# An antibody Fv against a MerR family regulator

## The starting interface

The starting design was an antibody Fv modelled against a MerR family transcriptional regulator from Nitrospiraceae, possibly just one domain of that protein.

Target sequence: MPDELNPDIDQVIAELFQPESYRREELCTCLGIGHELLDVCLSWELIQVTHTNMQGEEFFSTDAAERLSSALRLHRDLGINWAGVAVALELLDRISELEHTVHTQTKDS

Starting design: VH: QVQLQESGPGLVKPSETLSLTCTVSGYSISGLVAWGWIRQPPGKGLEWIGSIFLGRFPDYNPSLKTRVTISVDTSKNQFSLKLSSVTAADTAVYYCARWDRAESDDSEFKSFFIGIWGQGTMVTVSS VL: QSALTQPPSASGSPGQSVTISCTGTSSNIGRYNFVSWYQQHPGKAPKLMIYEVSKRPSGVPDRFSGSKSGNTASLTVSGLQAEDEADYYCSSQELPFSDVFGGGTKLTVL

Predicted structure:
Amino acid sequence: MPDELNPDIDQVIAELFQPESYRREELCTCLGIGHELLDVCLSWELIQVTHTNMQGEEFFSTDAAERLSSALRLHRDLGINWAGVAVALELLDRISELEHTVHTQTKDS
Amino acid sequence: QVQLQESGPGLVKPSETLSLTCTVSGYSISGLVAWGWIRQPPGKGLEWIGSIFLGRFPDYNPSLKTRVTISVDTSKNQFSLKLSSVTAADTAVYYCARWDRAESDDSEFKSFFIGIWGQGTMVTVSS
Amino acid sequence: QSALTQPPSASGSPGQSVTISCTGTSSNIGRYNFVSWYQQHPGKAPKLMIYEVSKRPSGVPDRFSGSKSGNTASLTVSGLQAEDEADYYCSSQELPFSDVFGGGTKLTVL
């Protein structure tokens, strides 16, 4: 049986095996954005930090990365301001919910 | 110096899977860069196949997406390309590549460029 | 993704300047500075000459310069030398790591 590791090593191992997630710098690199733009998007609550570790590093889910990618496309490519992006994302969430409900009701029939 | 070297079979039969490996030397594949593949049919232009960031986040050319897989083996410092169901149209020189982040003049959006190319390997799809 | 348009060929005499164009759209070249230029000699891998419209990586001579105006990026090679005879490709990105290339321009030194 494996020996018990000290707490600092156990935390490093746990962080290495976390689900698909991005550190802040990784998210910014993946989406091609700077930290100031990420902070603007956080201030509009387009996405949220999933977890902050003991070193103060912020982590974001793959769902957050996809959502932010969509937000950036609406803003960058279509010229929609951040308030409009926030509304658009909520409407898309609602459409997805309604489509799921219709699919579930059809399948049950 | 960072070097990329392609390896794999130079001849693949139609309908089979093209499989290439890129070996990275002089740089850890786990760095904050992206790795990927570009191809060039004989006498024609360059075509992006796909790239992978952090070994977990691939992006593929929509025209190839259903047939392409790019993966990373960090223990061997290698990444790979698999292209399934090949035809003669897939005959090309295949380059592995590393994307680097540009120094930014723009505080909102950052650009990337292909800073390092492999030597290229010719793959022929033929009966 | 949108293709980038380059002339199929360009030419100049030694010592002259040649400019190669790369035309995209208001959604890519017209909006962002995500333009790179690659040089490719026959039988060789491409080599980065210009990134972010006008920046040169270390080791690229300053006679290679880049610019853009509207939806068109330009690569200018001044003081043309025989070794500049090669194919030149522009590229642009709509997403990180997702290049769209121009069709290439064969530069001939007369």

Every structure and effect described here came from computation, not experiment. Binder residues carry HC (heavy chain) or LC (light chain), and unprefixed residues belong to the target. Numbering is sequential along each chain.

The heavy chain made most of the contacts. HC Leu32, HC Phe53 and HC Leu54 lay against the helix bearing Glu25, Glu26, Thr29 and Cys30, where HC Arg101 also formed a salt bridge. CDR-H3 followed the adjoining Gly32–Gly34 loop, hydrogen bonding backbone to backbone. The light chain reached Arg76 and Asp77 through CDR-L1, and Leu31 through CDR-L3.

Each trial modified the best design so far, called the current lead.

## The heavy-chain loops

Trial 1, HC F109I, scored below the starting design and was dropped. HC Phe109, in CDR-H3, had rested against Ile33, Leu37 and Arg76, whereas the variant could not be placed reliably on the target. Isoleucine is also hydrophobic, but its shorter, branched shape may have been unable to cover that patch as a flat ring did.

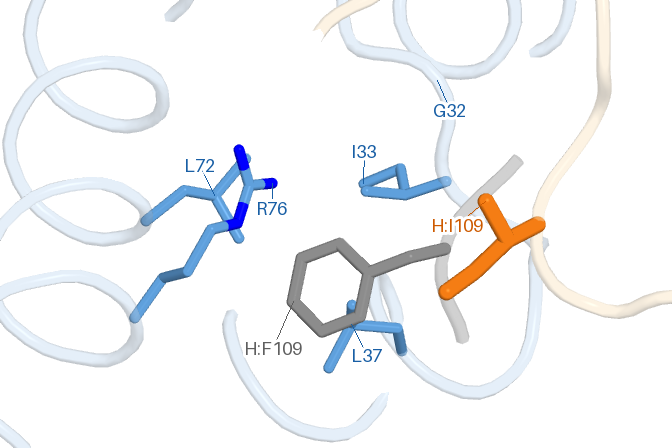
HC F109I near target Ile33, Leu37 and Arg76, with the old side chain gray, the new one orange and target residues blue. Only one of the repeated predictions is pictured each time, with dashes for its possible hydrogen bonds; a bond that most other predictions lack is treated as absent in the text.

Trial 2 combined HC F57M/R101Q, which was predicted to strengthen binding and became the current lead. In CDR-H2, HC Met57 kept the ring's contact with Tyr22 and exchanged Thr62 for Cys30. HC Gln101 only grazed Thr29, giving up the arginine's hydrogen bond there and its salt bridge to Glu25. That bridge was evidently dispensable, although neither swap could be credited separately.

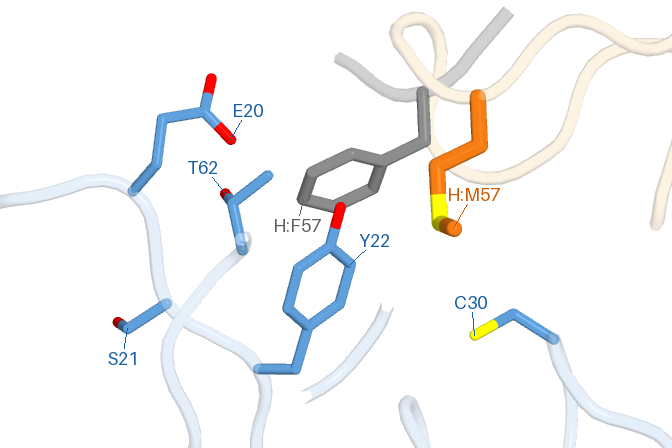
HC F57M beside target Tyr22, Cys30 and Thr62.

Trial 3, HC L32E/F53Y/M57F, scored above the current lead and replaced it. In CDR-H1, HC Glu32 gave up the leucine's packing on Glu25, Glu26 and Thr29 for a faint contact with Arg23. HC Tyr53 and the restored HC Phe57 each kept their predecessors' partners and added Glu26.

Nearby, HC Lys110 gained a hydrogen bond to Thr29, LC Pro96 reached Cys30 and LC Phe97 reached Thr29. Some contacts disappeared, including a salt bridge from HC Arg56 to Glu20. Fuller coverage of the helix may have outweighed these losses.

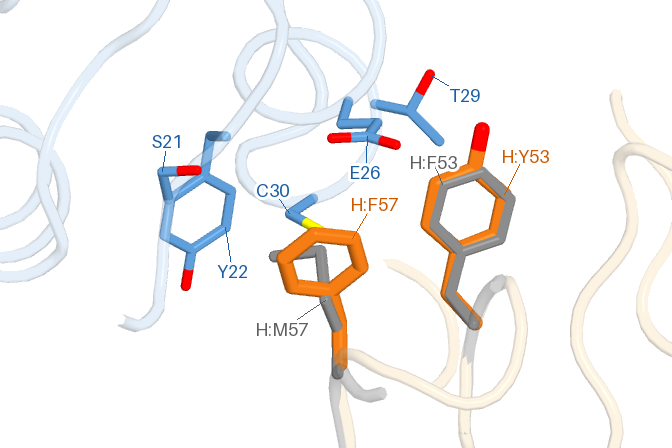
HC M57F/F53Y near target Tyr22, Glu26, Thr29 and Cys30, with the old binder laid onto the new pose.

## Thr29 and the light-chain contacts

Trial 4 joined HC R56N/F112L with LC Y32R. The predicted effect was strongly negative, so the current lead stood. HC Arg56 had bonded to the Ser21 backbone and paired with Glu26, HC Phe112 had covered Thr29, and LC Tyr32 had leaned on Arg76. The variant had no dependable pose. Removing a salt bridge, losing a ring and putting a positive charge near Arg76 were all plausible costs.

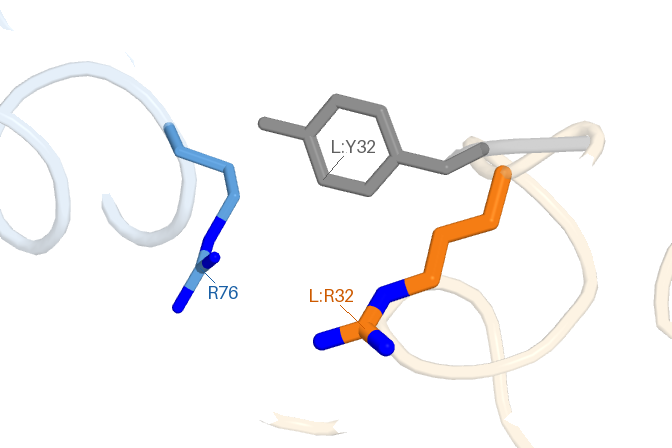
LC Y32R beside target Arg76, with the variant laid onto the earlier design's pose.

With LC R31G alone, trial 5 was predicted to bind better and became the current lead. LC Arg31 had packed against Arg76 and hydrogen bonded to its backbone, while the glycine made no lasting contact. Losing contacts did not itself explain the gain. Perhaps the swap relieved repulsion between two arginines, or let CDR-L1 bend more comfortably.

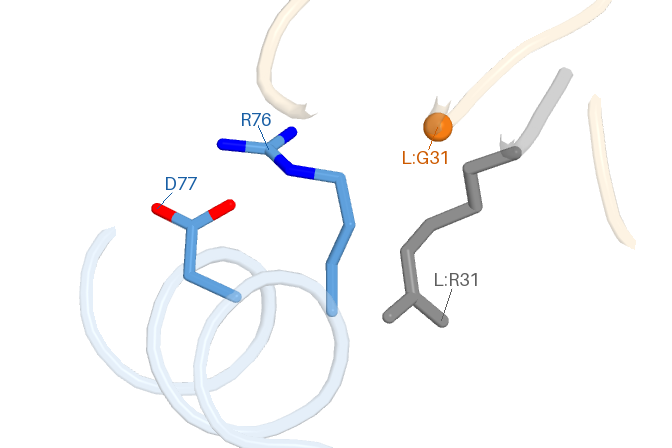
LC R31G beside target Arg76 and Asp77.

Trial 6, HC F112R with LC G31L, scored far below the current lead and was discarded. HC Arg112 lost the ring's hold on Thr29, and LC Leu31 engaged the target no more than glycine had. The pose shifted: HC Phe109 gained Leu72 and Arg76, but HC Lys110 lost its bonds to Glu25 and Thr29. Removing the ring may have unsettled CDR-H3, though the light-chain swap could also have contributed.

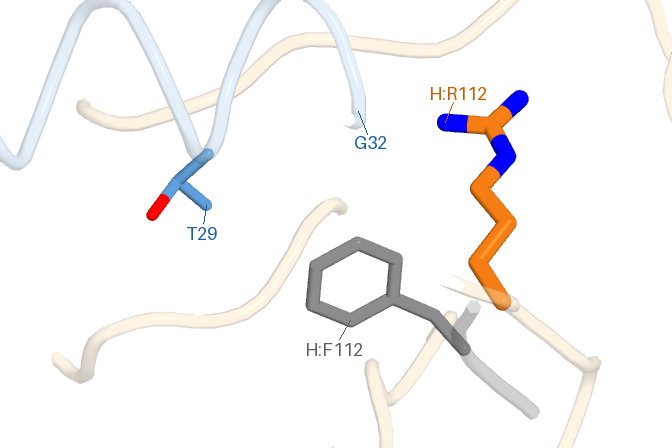
HC F112R near target Thr29 and Gly32.

In trial 7, HC E32R with LC L95E/P96Y was predicted to weaken binding sharply and was not kept. HC Glu32 had sat near the like-charged Glu25, so arginine might have seemed suitable. In CDR-L3, however, LC Pro96 had fitted against Cys30, Leu31 and Gly32, and LC Leu95 had brushed Cys30, Leu31 and Ser69. No reliable pose emerged. A charge and a bulky ring may have suited this largely nonpolar spot poorly.

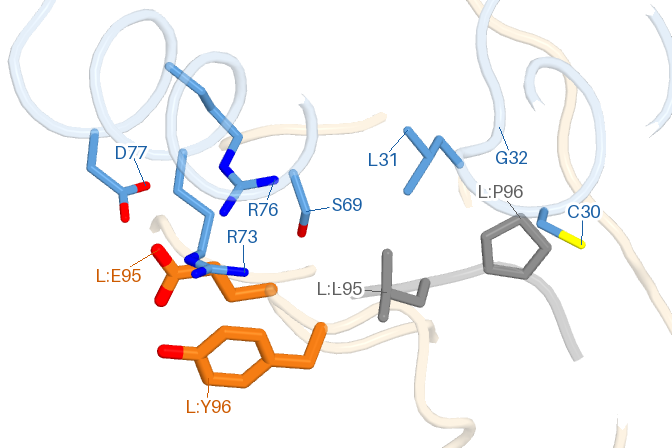
LC P96Y/L95E near target Cys30, Leu31, Gly32 and Ser69, with the variant laid onto the earlier design's pose.

## Around Leu37, Arg76 and Asp77

Trial 8 brought together HC L54S/S107P/F109Y and LC Y32D. Its predicted effect was positive, and all four swaps entered the current lead. HC Tyr109 spanned Ile33, Leu37 and Arg76, where the phenylalanine had by then been packing only on Leu37. LC Asp32 replaced ring packing on Arg76 with a backbone hydrogen bond, and its negative charge plausibly suited that neighbor.

The other two swaps loosened contacts. HC Ser54 scarcely reached Glu26, and HC Pro107 lost the serine's hydrogen bond to Glu36, though proline may have stiffened the loop. The gain could be assigned only to the set.

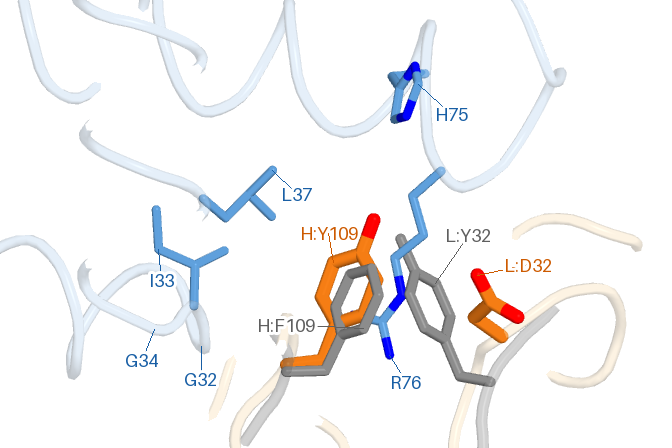
HC F109Y and LC Y32D near target Ile33, Leu37 and Arg76.

Trial 9, HC Y53F/E108D with LC N33D, scored about level with the current lead, which stayed. HC Phe53 covered Glu26, Thr29 and Cys30 as tyrosine had, suggesting that the hydroxyl mattered little. HC Asp108 preserved the backbone bond to Gly34 and the packing on Leu37. LC Asp33 traded a slight touch on Arg76 for a place near Asp77, and HC Glu32 now lay near Glu26. Neither pairing of like charges brought an evident net cost.

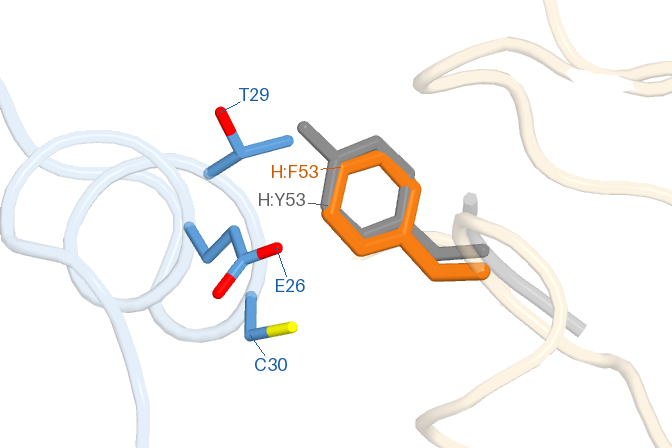
HC Y53F against target Glu26, Thr29 and Cys30.

The single swap of trial 10, HC Y109D, was predicted to bind much worse and was rejected. Aspartate held none of the tyrosine's three partners, even though Arg76 offered an opposite charge. As the pose moved, HC Glu108 lost its Gly34 backbone bond and Leu37 packing and settled near Glu36, while HC Lys110 lost its bond to Thr29. Together with trial 1, this suggested that an aromatic ring here anchored the surrounding loop.

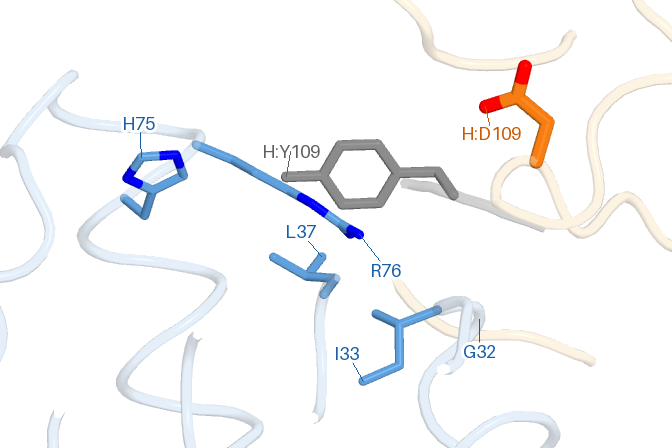
HC Y109D near target Ile33, Leu37 and Arg76.

## The Glu25–Gly34 stretch and its surroundings

HC F112T, in trial 11, scored below the current lead and was set aside. The phenylalanine had packed on Thr29, but threonine made no persistent contact, probably because it was too short. This isolated a cost that had been mixed with other swaps in trials 4 and 6.

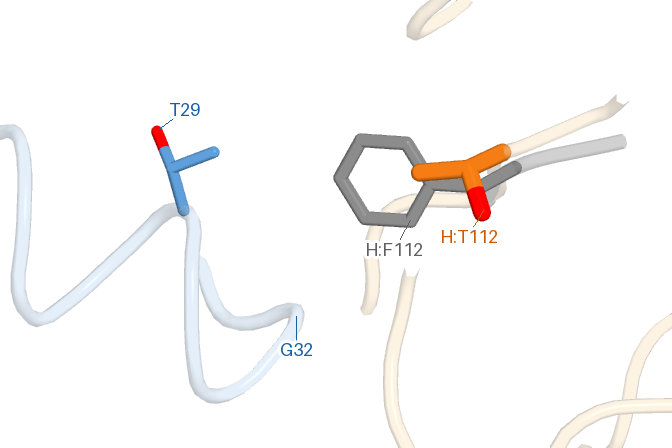
HC F112T near target Thr29 and Gly32.

Trial 12 introduced LC S27D, with essentially no predicted effect, and the current lead was retained. The CDR-L1 serine had only skimmed Asp77, and the aspartate put a like charge beside it. At this edge of the interface, water may have screened the repulsion.

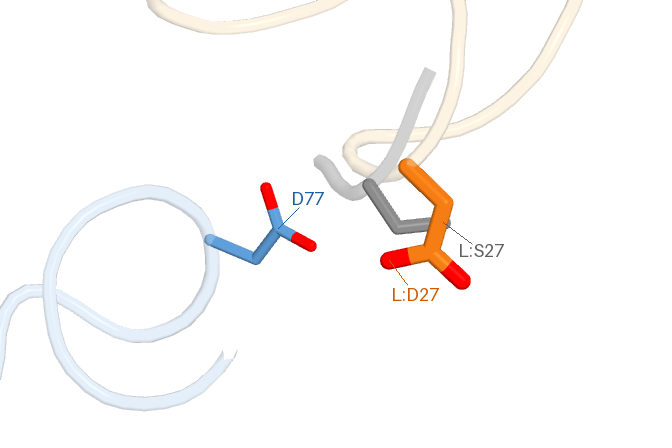
LC S27D beside target Asp77.

For trial 13, HC E108T, the predicted effect was positive, making this the current lead. Threonine bonded to Gly34 through its backbone and packed on Leu37 just as glutamate had, so the contacts left the gain unexplained. Its branched side chain may have favored the extended backbone, or shedding a negative charge may have helped near Glu36.

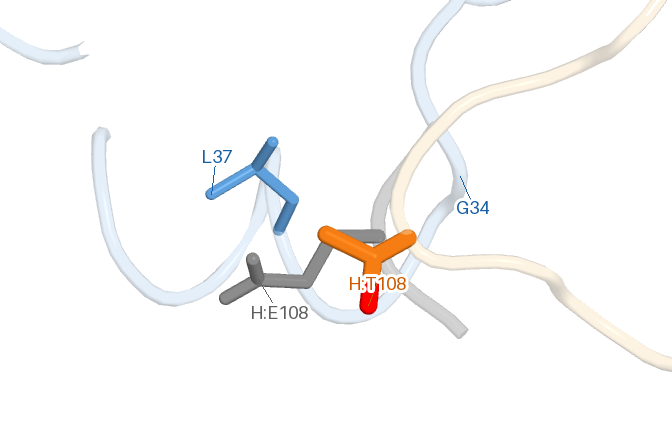
HC E108T beside target Gly34 and Leu37.

Trial 14, HC T108N/K110H with LC S27F, was predicted to weaken binding and went no further. HC Asn108 kept the threonine's contacts. HC His110 retained the backbone bond to Gly32 and gained one to the Ile33 backbone, but lacked the lysine's Glu25 salt bridge, Thr29 hydrogen bond and Cys28 packing. HC Glu32 also lost a salt bridge it had formed with Arg23.

LC Phe27 added packing on Arg73, Asp77 and Leu78, and LC Asn33 bonded to Asp77. These peripheral gains apparently failed to offset the central losses.

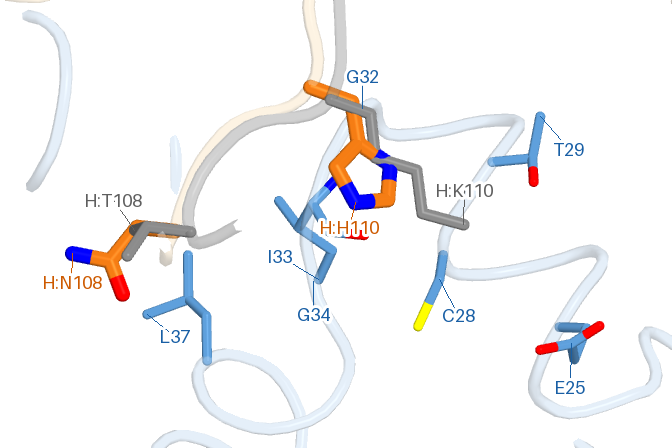
HC K110H/T108N near target Glu25, Thr29, Gly32, Gly34 and Leu37.

Trial 15, HC F112W, scored far below the current lead and was dropped. Tryptophan still packed on Thr29, and the one contact lost was the bridge between HC Glu32 and Arg23, which hardly explained so large a fall. The bigger ring may have crowded neighboring loops. Since threonine also fared poorly, the position appeared to need a closely matched size.

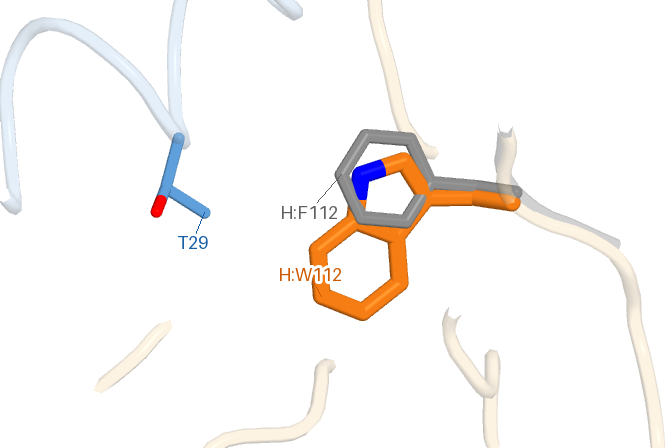
HC F112W against target Thr29, with the old binder laid onto the new pose.

In trial 16, HC E32W/D106V/K110H was predicted to bind far worse, leaving the current lead in place. HC Trp32 gave up the Arg23 salt bridge and merely brushed Glu25. HC Val106 packed on Glu36, removing a like-charge pairing but also the aspartate's hydrogen bonds to the His35 and Glu36 backbones. Those bonds may have capped the start of that helix, a common role for aspartate. HC His110 again lacked the lysine's links to Glu25 and Thr29. Any of these losses could have contributed.

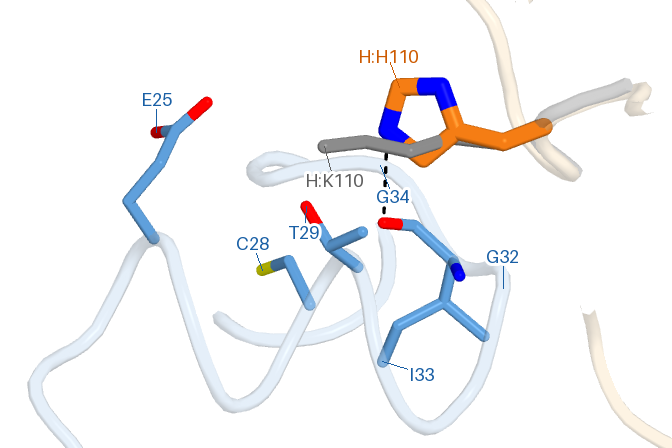
HC K110H near target Glu25, Cys28, Thr29, Gly32 and Ile33.

Trial 17, HC Y53R, had a large negative predicted effect and was not adopted. Arginine still touched Thr29 and Cys30, but lost the tyrosine's packing on Glu26 without forming a salt bridge to it. HC Phe57 also lost Cys30, and HC Glu32 lost Arg23. With phenylalanine tolerated in trial 9, a ring seemed more useful here than a complementary charge.

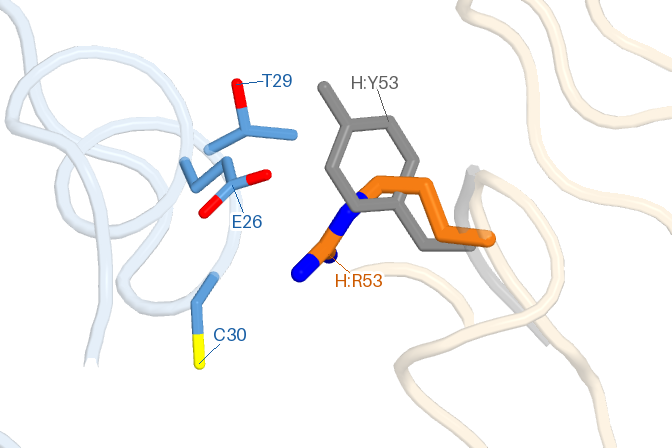
HC Y53R near target Glu26, Thr29 and Cys30, with the old binder laid onto the new pose.

## The assembled interface

The best design was the lead from trial 13, carrying HC L32E/F53Y/L54S/R101Q/S107P/E108T/F109Y and LC R31G/Y32D. It scored far above the starting design, with a confidently predicted interface.

Final design: VH: QVQLQESGPGLVKPSETLSLTCTVSGYSISGEVAWGWIRQPPGKGLEWIGSIYSGRFPDYNPSLKTRVTISVDTSKNQFSLKLSSVTAADTAVYYCARWDQAESDDPTYKSFFIGIWGQGTMVTVSS VL: QSALTQPPSASGSPGQSVTISCTGTSSNIGGDNFVSWYQQHPGKAPKLMIYEVSKRPSGVPDRFSGSKSGNTASLTVSGLQAEDEADYYCSSQELPFSDVFGGGTKLTVL

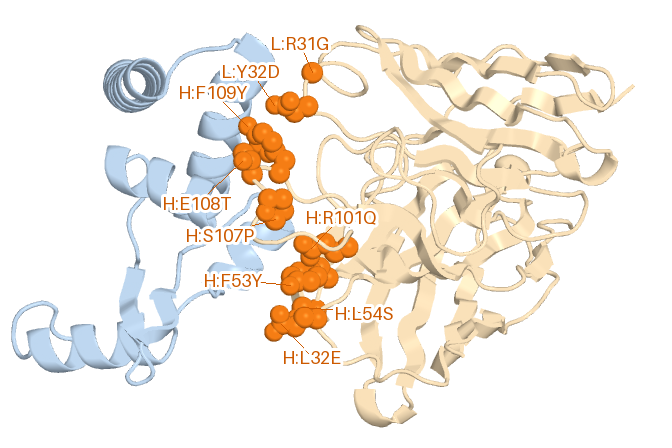
The whole final complex, with the target pale blue, the binder pale orange and side chains that differ from the start as orange spheres.

## What this target wants

The predictions favored aromatic cover on two patches. On the Glu26–Thr29–Cys30 helix face, this meant tyrosine or phenylalanine at HC 53 and specifically phenylalanine at HC 112, flanked by HC Phe57 and the compact LC Pro96. Across Ile33, Leu37 and Arg76, it meant a ring at HC 109, tyrosine in the best design.

Between the patches, the favored CDR-H3 paired its backbone with Gly32 and Gly34, with threonine preferred to glutamate at HC 108. HC Lys110 reached Glu25 and Thr29, HC Asp106 bonded to the His35–Glu36 backbone, HC Arg56 paired with Glu26, and HC Glu32 with Arg23. These polar residues looked worth keeping, although they were changed only in combinations. Near Arg76, the predictions favored glycine over arginine at LC 31 and accommodated aspartate at LC 32.

The swaps to avoid were those that put a charge in place of a central ring, or shrank or enlarged HC Phe112. Added negative charge near Asp77 made little predicted difference, and extra packing there did not make up for changes at the center.